The binder covered a patch of short helical stretches and loops on a HEAT repeat domain-containing protein from Streptomycetaceae, a surface where acidic side chains lay among arginines and exposed nonpolar groups.

Target sequence: MAAAHDWARADVPWLAALGADVLADHPGPEALPGLVNELVGQWSAREWCGPDRTARRLARFGPDAAEAAPCLRRFWLHTPHSYERTAYLRALAAIDRDGLEHLYAESLWDCEETTRLLGIASAPTGPETLGRIAVLRDDPMETPEVRAAARTRLAAPTGSG

Starting minibinder, 63 residues: MTKEQFKELRQIVSMARRWMKFNGIDDFNDVETVEEALEEFLEEYGLEDEFDFDFEELLEYVR

Predicted structure:
């Protein structure tokens, strides 16, 4: 810890980056603004690989990281990496739980198999949700795993997933 | 359409729908509004020429 604080303050860019990276893996309250700035910088640079790690670190702060939620939503919306999209949705669940029902429901239209599976499991039970899940069950272009998960969800009396 | 083309179509559809909802567009039966939003989305992300299916097909799947 003490060495990482020294490194992060160094004038040598690679050592400063290493120190910042080590501190980010063990975030105290003082790390939060830096993590938010890191996420925003990654968005500005269109860095699709790595922000899922930043998002997981931010999630450890829970609601205290609320400032990051808009950027997490931008990453969730725009990342081409669906498995990283799951990390953004999970971070949002820890940071800003309100309104996630719509994100889970929208996951049923998602391009990525893993995200559609998450939507089948986690989207709220209701006529629109079950109707969309039935569309997925019956779609010949759908993967066998999504079709099987959709059958299981629709067979449950209360959508117990 | 190939499985690979369909996967790409779904990727653009998924991104566009989330972008539209974030921007307050919820009525996907309003074809003119969805069409304009879809054009704006494609321009914003530089996607106008990045797919092998036509715009009208994409518009139908977005809705």
């Amino acid at each position: 810890m003490a060495a990482a604080h020294d490194w992060a303050r160094a004038d040598v860019p690679w050592l400063a980056a290493l120190g910042a990276d080590v501190l980010a893996d063990h975030p105290g309250p003082e790390a939060l603004p830096g993590l938010v700035n890191e996420l925003v910088g990654q968005w500005s640079a269109r860095e699709w690989c790595g922000p899922d790690r930043t998002a997981r670190r931010l999630a450890r702060f829970g609601p205290d990281a609320a400032e990051a939620a808009p950027c997490l939503r931008r990453f969730w919306l725009h990342t081409p990496h669906s498995y990283e999209r799951t990390a953004y949705l999970r971070a949002l669940a820890a940071i800003d739980r309100d309104g996630l029902e719509h994100l889970y429901a929208e996951s049923l239209w998602d391009c990525e198999e893993t995200t559609r599976l998450l939507g089948i499991a986690s989207a709220p039970t209701g006529p629109e949700t079950l109707g969309r899940i039935a569309v997925l069950r019956d779609d010949p272009m759908e993967t066998p795993e999504v079709r099987a998960a959709a059958r299981t969800r629709l067979a449950a009396p209360t959508g117990s997933g | 359409m190939t499985k690979e083309q369909f996967k790409e179509l779904r990727q653009i559809v998924s991104m566009a729908r989330r972008w539209m909802k974030f921007n307050g567009i919820d009525d996907f039966n309003d074809v003119e509004t969805v069409e304009e939003a879809l054009e704006e989305f494609l321009e914003e992300y530089g996607l106008e020429d990045e797919f092998d299916f036509d715009f009208e097909e994409l518009l139908e799947y977005v809705r």

All structures and binding outcomes here were computed, and none was backed by experiment.

The starting binder met the target through its first helix. Binder K3 and F6 rested against target M141, while binder R10, Q11 and S14 gathered around target C111, and R10 formed a salt bridge with target E142. Binder R17 and K21 both paired with target E106, R17 also lay against target W109, and binder R18 hydrogen-bonded to the backbone of target L77. Each variant was built on the best design so far, the current lead, and compared with it.

With Q11E, R17E and K21Q in place, predicted binding was far weaker than for the starting design. Binder Q11 had touched target C111, and binder R17 and K21 had supplied the salt bridges to target E106. The variant could not be placed reliably and was dropped. Replacing positive charge with negative beside E106 was a likely cause, although the swaps were not separated.

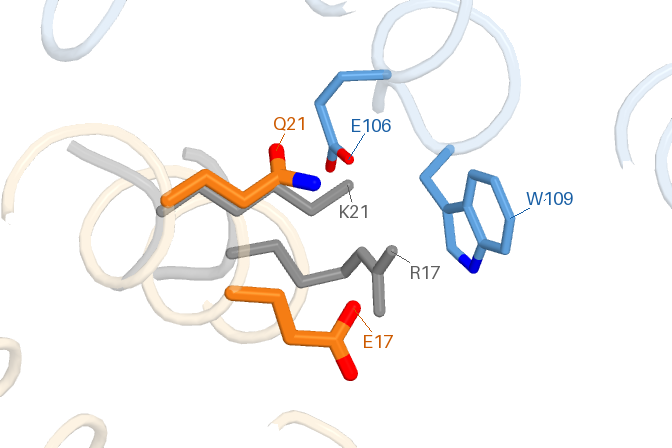
Binder swaps R17E and K21Q near target E106 and W109, with old side chains gray, new ones orange and target residues blue. These views use one predicted model apiece and draw its polar contacts as dashes; only those that persist from model to model count as bonds in the text.

Carrying Y45I, the binder was predicted to bind about as before. Neither side chain at this second-helix position made a lasting target contact, which probably explained the tolerance. Binder R18 gained a hydrogen bond to the backbone of target W76, but the starting design remained the current lead.

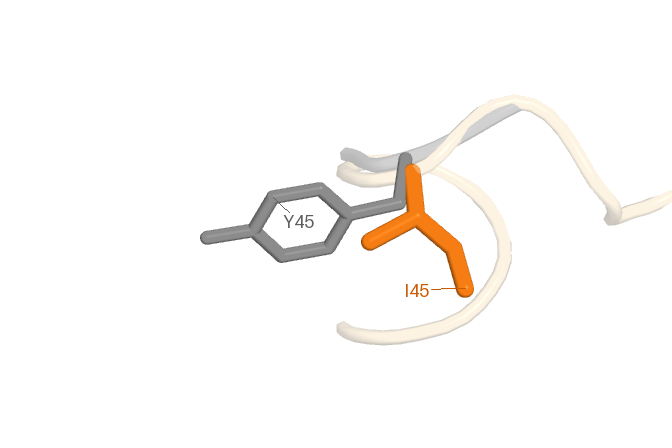
The Y45I swap in the binder.

In the calculation, M15L with F22E appeared to compromise binding. Neither original residue had a steady target contact, and the variant's placement was uncertain, so the contacts did not explain the loss. Both swaps were discarded.

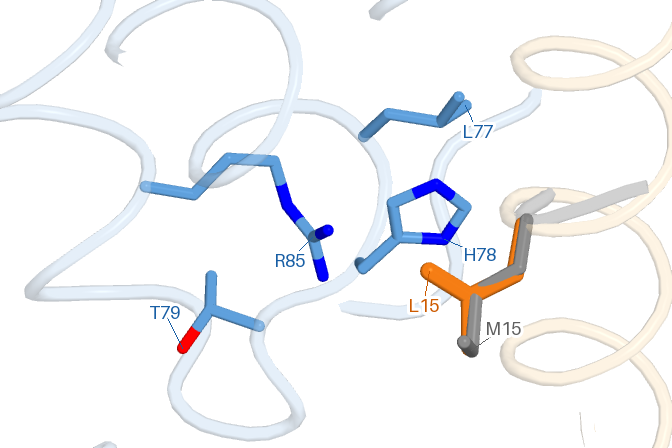
Binder swap M15L beside target L77, H78, T79 and R85.

The variant combining F6L, Q11W and R63K was expected to bind more tightly, and it became the current lead. Binder L6 kept the contact with target M141, and the terminal K63 only grazed target W109. Binder W11 retained glutamine's contact with target C111, and also lay against target P80 and hydrogen-bonded to its backbone. An indole suits the nonpolar face of a proline ring, making W11 a plausible contributor, though it was not tested alone. Elsewhere, binder K7 gained a salt bridge to target E112, and binder M15 and F22 reached target P80 and L77, respectively.

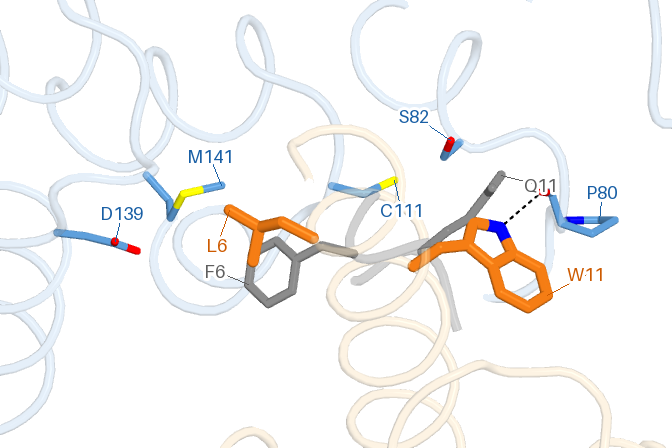
Binder swaps Q11W and F6L with target P80, S82, C111, D139 and M141.

With K3V and Y61H, modelled binding was weaker than for the current lead, and the pair was not kept. Before and after, binder position 3 only brushed target M141, as position 61 in the third helix did target W109. These marginal contacts offered no explanation.

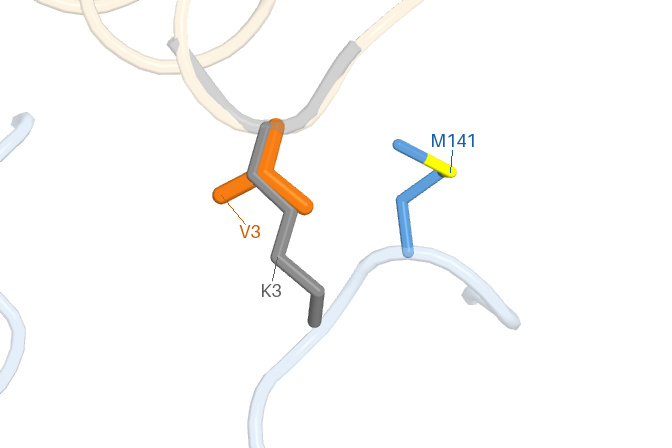
Binder swap K3V next to target M141.

Bearing L6K, S14G and R18M, the binder was predicted to engage the target far less readily. Binder L6 had covered target M141, S14 had lightly touched target R85, W109 and D110, and R18 had lain along target W76, L77 and R85 while hydrogen-bonding to the L77 backbone. No dependable complex emerged, and the swaps were dropped. A charge beside methionine, a helix-loosening glycine and the loss of arginine's hydrogen bond could each have contributed.

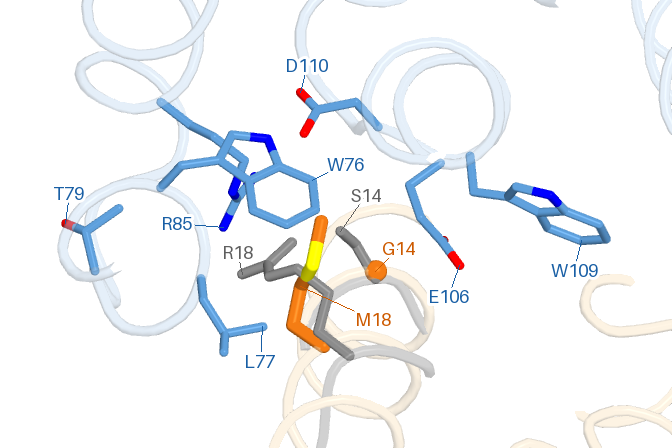
Binder swaps R18M and S14G among target W76, L77, R85, W109 and D110.

By prediction, K3W with K7E severely compromised binding. Binder K3 had scarcely reached target M141, whereas binder K7 had paired with target E112. The variant had no trustworthy position on the target and was set aside. Turning that ion pair into two acids was the simplest explanation, but the bulky tryptophan could not be excluded.

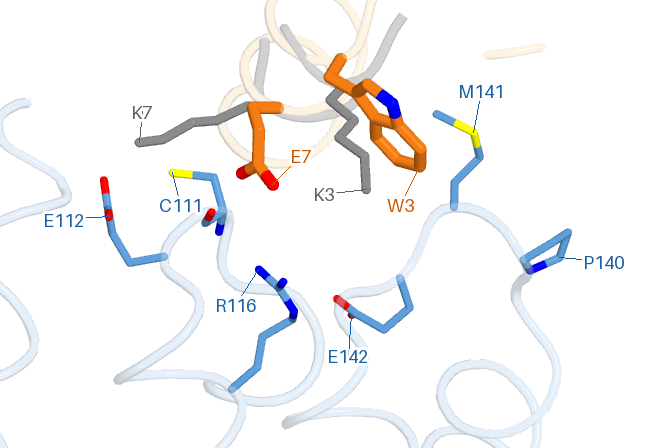
Binder swaps K7E and K3W near target E112, R116, M141 and E142.

The Y61R variant was expected to hold the target more tightly, and it became the current lead. Arginine, like tyrosine, only skimmed target W109, so direct contact did not account for the gain. Binder S14 acquired a hydrogen bond to target R85, and binder R10 no longer sat near the like charge of target R132. The benefit may have come from these shifts, or from making an acidic binder less negative near an acidic site.

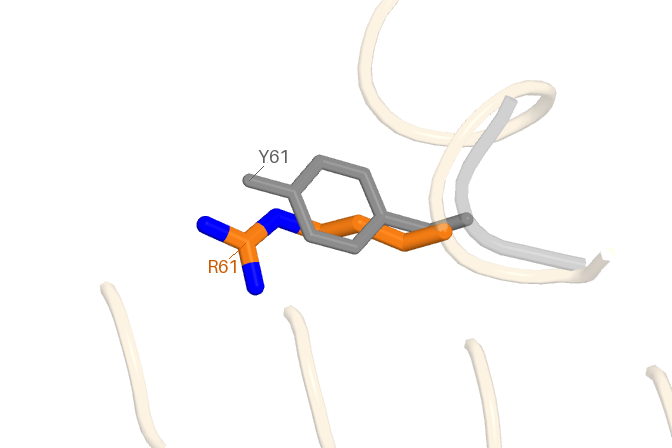
The Y61R swap in the binder.

With F22E alone, computed binding was far weaker than for the current lead. In that lead the binder's F22 ring rested on target H78, whereas the glutamate variant could not be positioned with confidence. This edge of the site probably favored a nonpolar group over a carboxylate, which is costly to withdraw from water. F22 was retained.

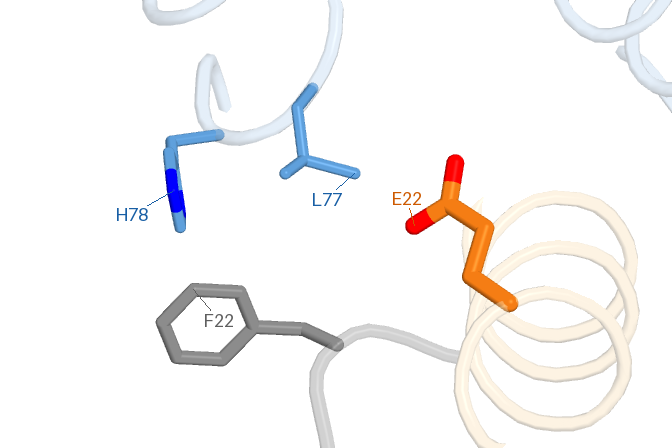
Binder swap F22E beside target L77 and H78.

Given K63E, the binder was predicted to bind much less readily. Its terminal lysine had made only glancing contact with target W109, too little to explain why the variant lacked a reliable bound arrangement. Repulsion between the added acid and the target's acidic surface was one possibility. K63 stayed.

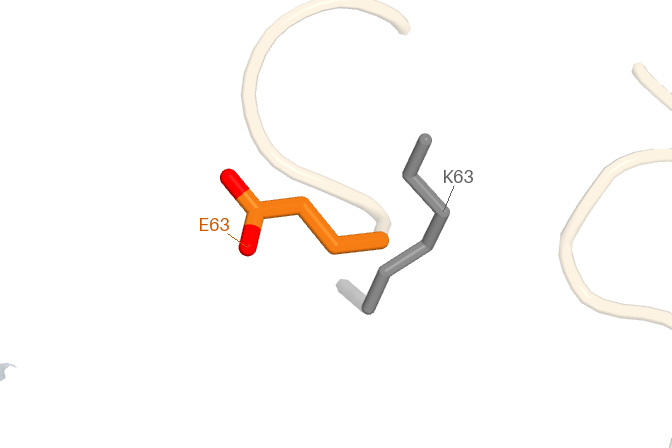
The K63E swap in the binder.

In the model, L38F with V62I appeared to boost binding, and both entered the current lead. Binder position 38, in the second helix, had no persistent target contact either way, and position 62 stayed at the fringe of target W109. Binder M15 gained contact with target T79, while binder S14 lost its hydrogen bond to target R85. The larger side chains may have adjusted the binder's internal packing, but neither could be credited individually.

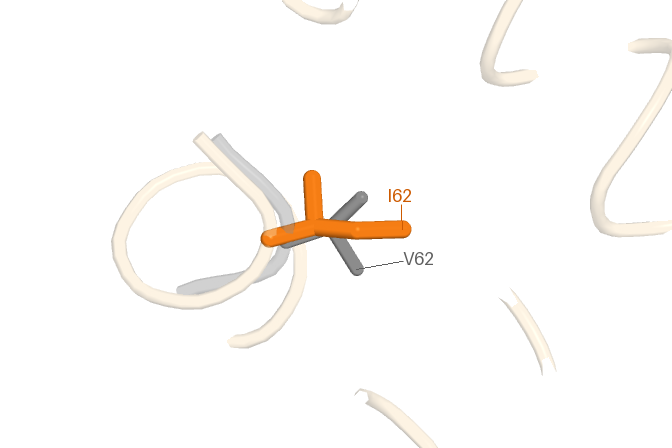
The V62I swap in the binder.

The R18M variant was expected to bind more weakly than the current lead and was not kept. Methionine preserved the contacts with target W76, L77 and R85 but lost the salt bridge that arginine by then made with target D110. That pairing apparently outweighed any repulsion from R85. Binder M15 also left target T79 and P80, and binder R17 lost packing against target E106. New contacts from binder S14 and K21 did not seem to compensate.

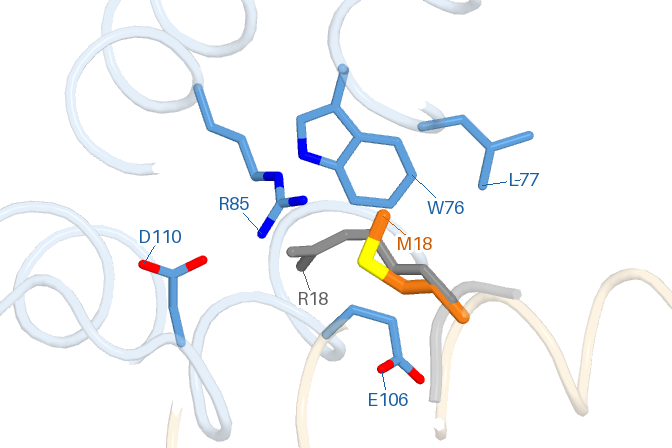
Binder swap R18M with target W76, L77, R85, E106 and D110.

With the reversions W11Q and K63R in place, predicted binding was weaker, and the current lead stood. Binder Q11 still touched target C111 and hydrogen-bonded to the backbone of target P80, but lacked tryptophan's packing against that proline. Binder position 63 made a backbone hydrogen bond to target W109 with either side chain. This pointed to the loss of the indole, although the swaps came together and binder M15 also lost contact with target T79.

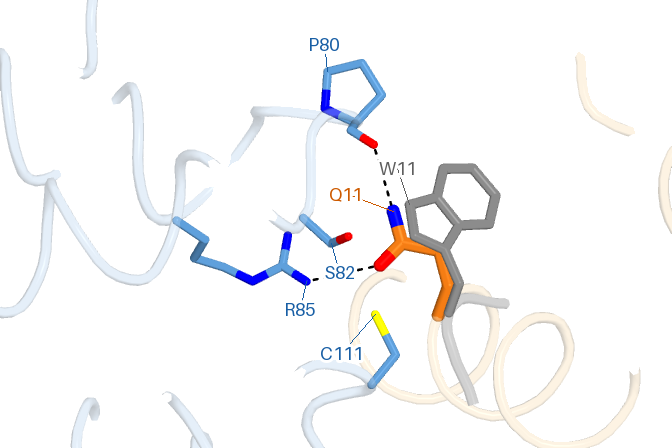
Binder swap W11Q near target P80, S82, R85 and C111.

Carrying K7N, R17N and I62L, the binder was modelled as binding far less readily. Binder K7 and R17 had formed salt bridges with target E112 and E106, respectively, while I62 had barely met target W109. The variant found no convincing placement and was dropped. Short, neutral asparagines could replace neither ion pair, which plausibly mattered more than the conservative swap at position 62.

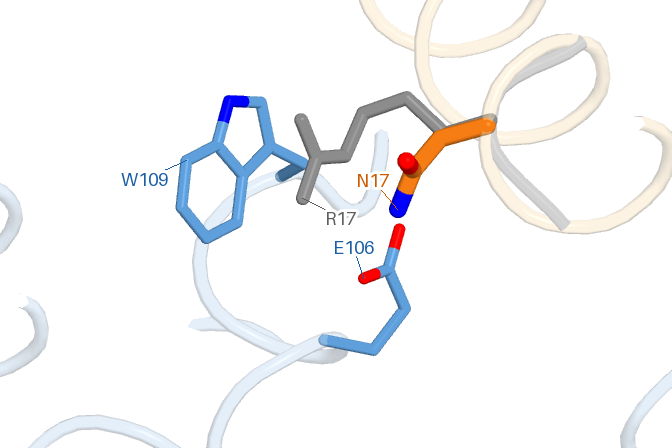
Binder swap R17N beside target E106 and W109.

As computed, R17H with R18L appeared to impair binding severely. The binder's arginines had paired with target E106 and D110 while lying against target W109, W76 and L77. The new contacts could not be established, but a largely neutral histidine and a leucine presumably lacked both the charge and the reach. Both arginines were retained.

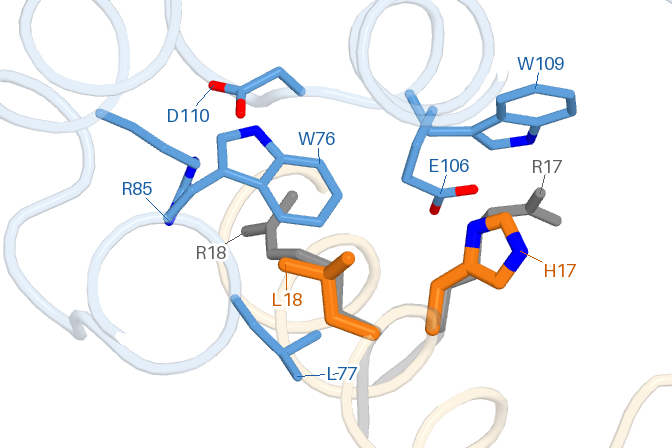
Binder swaps R17H and R18L among target W76, L77, E106, W109 and D110.

The variant with L6A, K7A and I62E was expected to bind far more weakly and was discarded. Binder A6 still touched target M141, but A7 lost the salt bridge to target E112, and E62 lost isoleucine's faint contact with target W109. Binder W11 also gave up its packing and hydrogen bond at target P80, and binder M15 left target T79. Together with new hydrogen bonds from binder S14 and R18, these changes suggested a shifted helix, with no single swap identifiable as the cause.

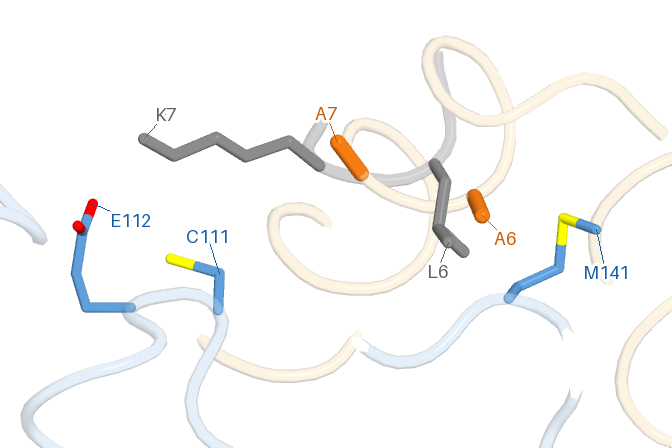
Binder swaps L6A and K7A near target C111, E112 and M141.

The best design overall carried F6L, Q11W, L38F, Y61R, V62I and R63K. It was predicted to bind far better than the starting design, and its interface was modelled with confidence.

Final sequence: MTKEQLKELRWIVSMARRWMKFNGIDDFNDVETVEEAFEEFLEEYGLEDEFDFDFEELLERIK

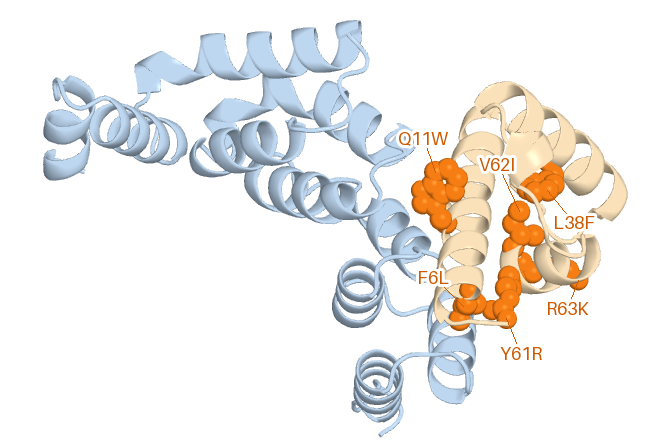
The whole final complex, with the target pale blue, the binder pale orange and side chains that differ from the start as orange spheres.

Against this target, the predictions favored a helix presenting long, positive side chains to the acidic residues: binder K7 to target E112, R10 to target D139 and E142, R17 and K21 to target E106, and R18 to target D110. Of these, only R18 was swapped alone, and R10 was never varied. They also favored nonpolar contacts alongside the ion pairs, with binder L6 on target M141, a large aromatic W11 on target P80 and C111, M15 on target T79 and P80, and F22 on target L77. Near the binder's C terminus, where R61 and K63 made backbone hydrogen bonds to target W109, the preferred arrangement was basic residues flanking a nonpolar position 62. The predictions disfavored neutralizing the first helix's salt-bridging residues or adding acids near the interface, most clearly at binder positions 22 and 63 and, in combined swaps, at 7, 11, 17 and 62.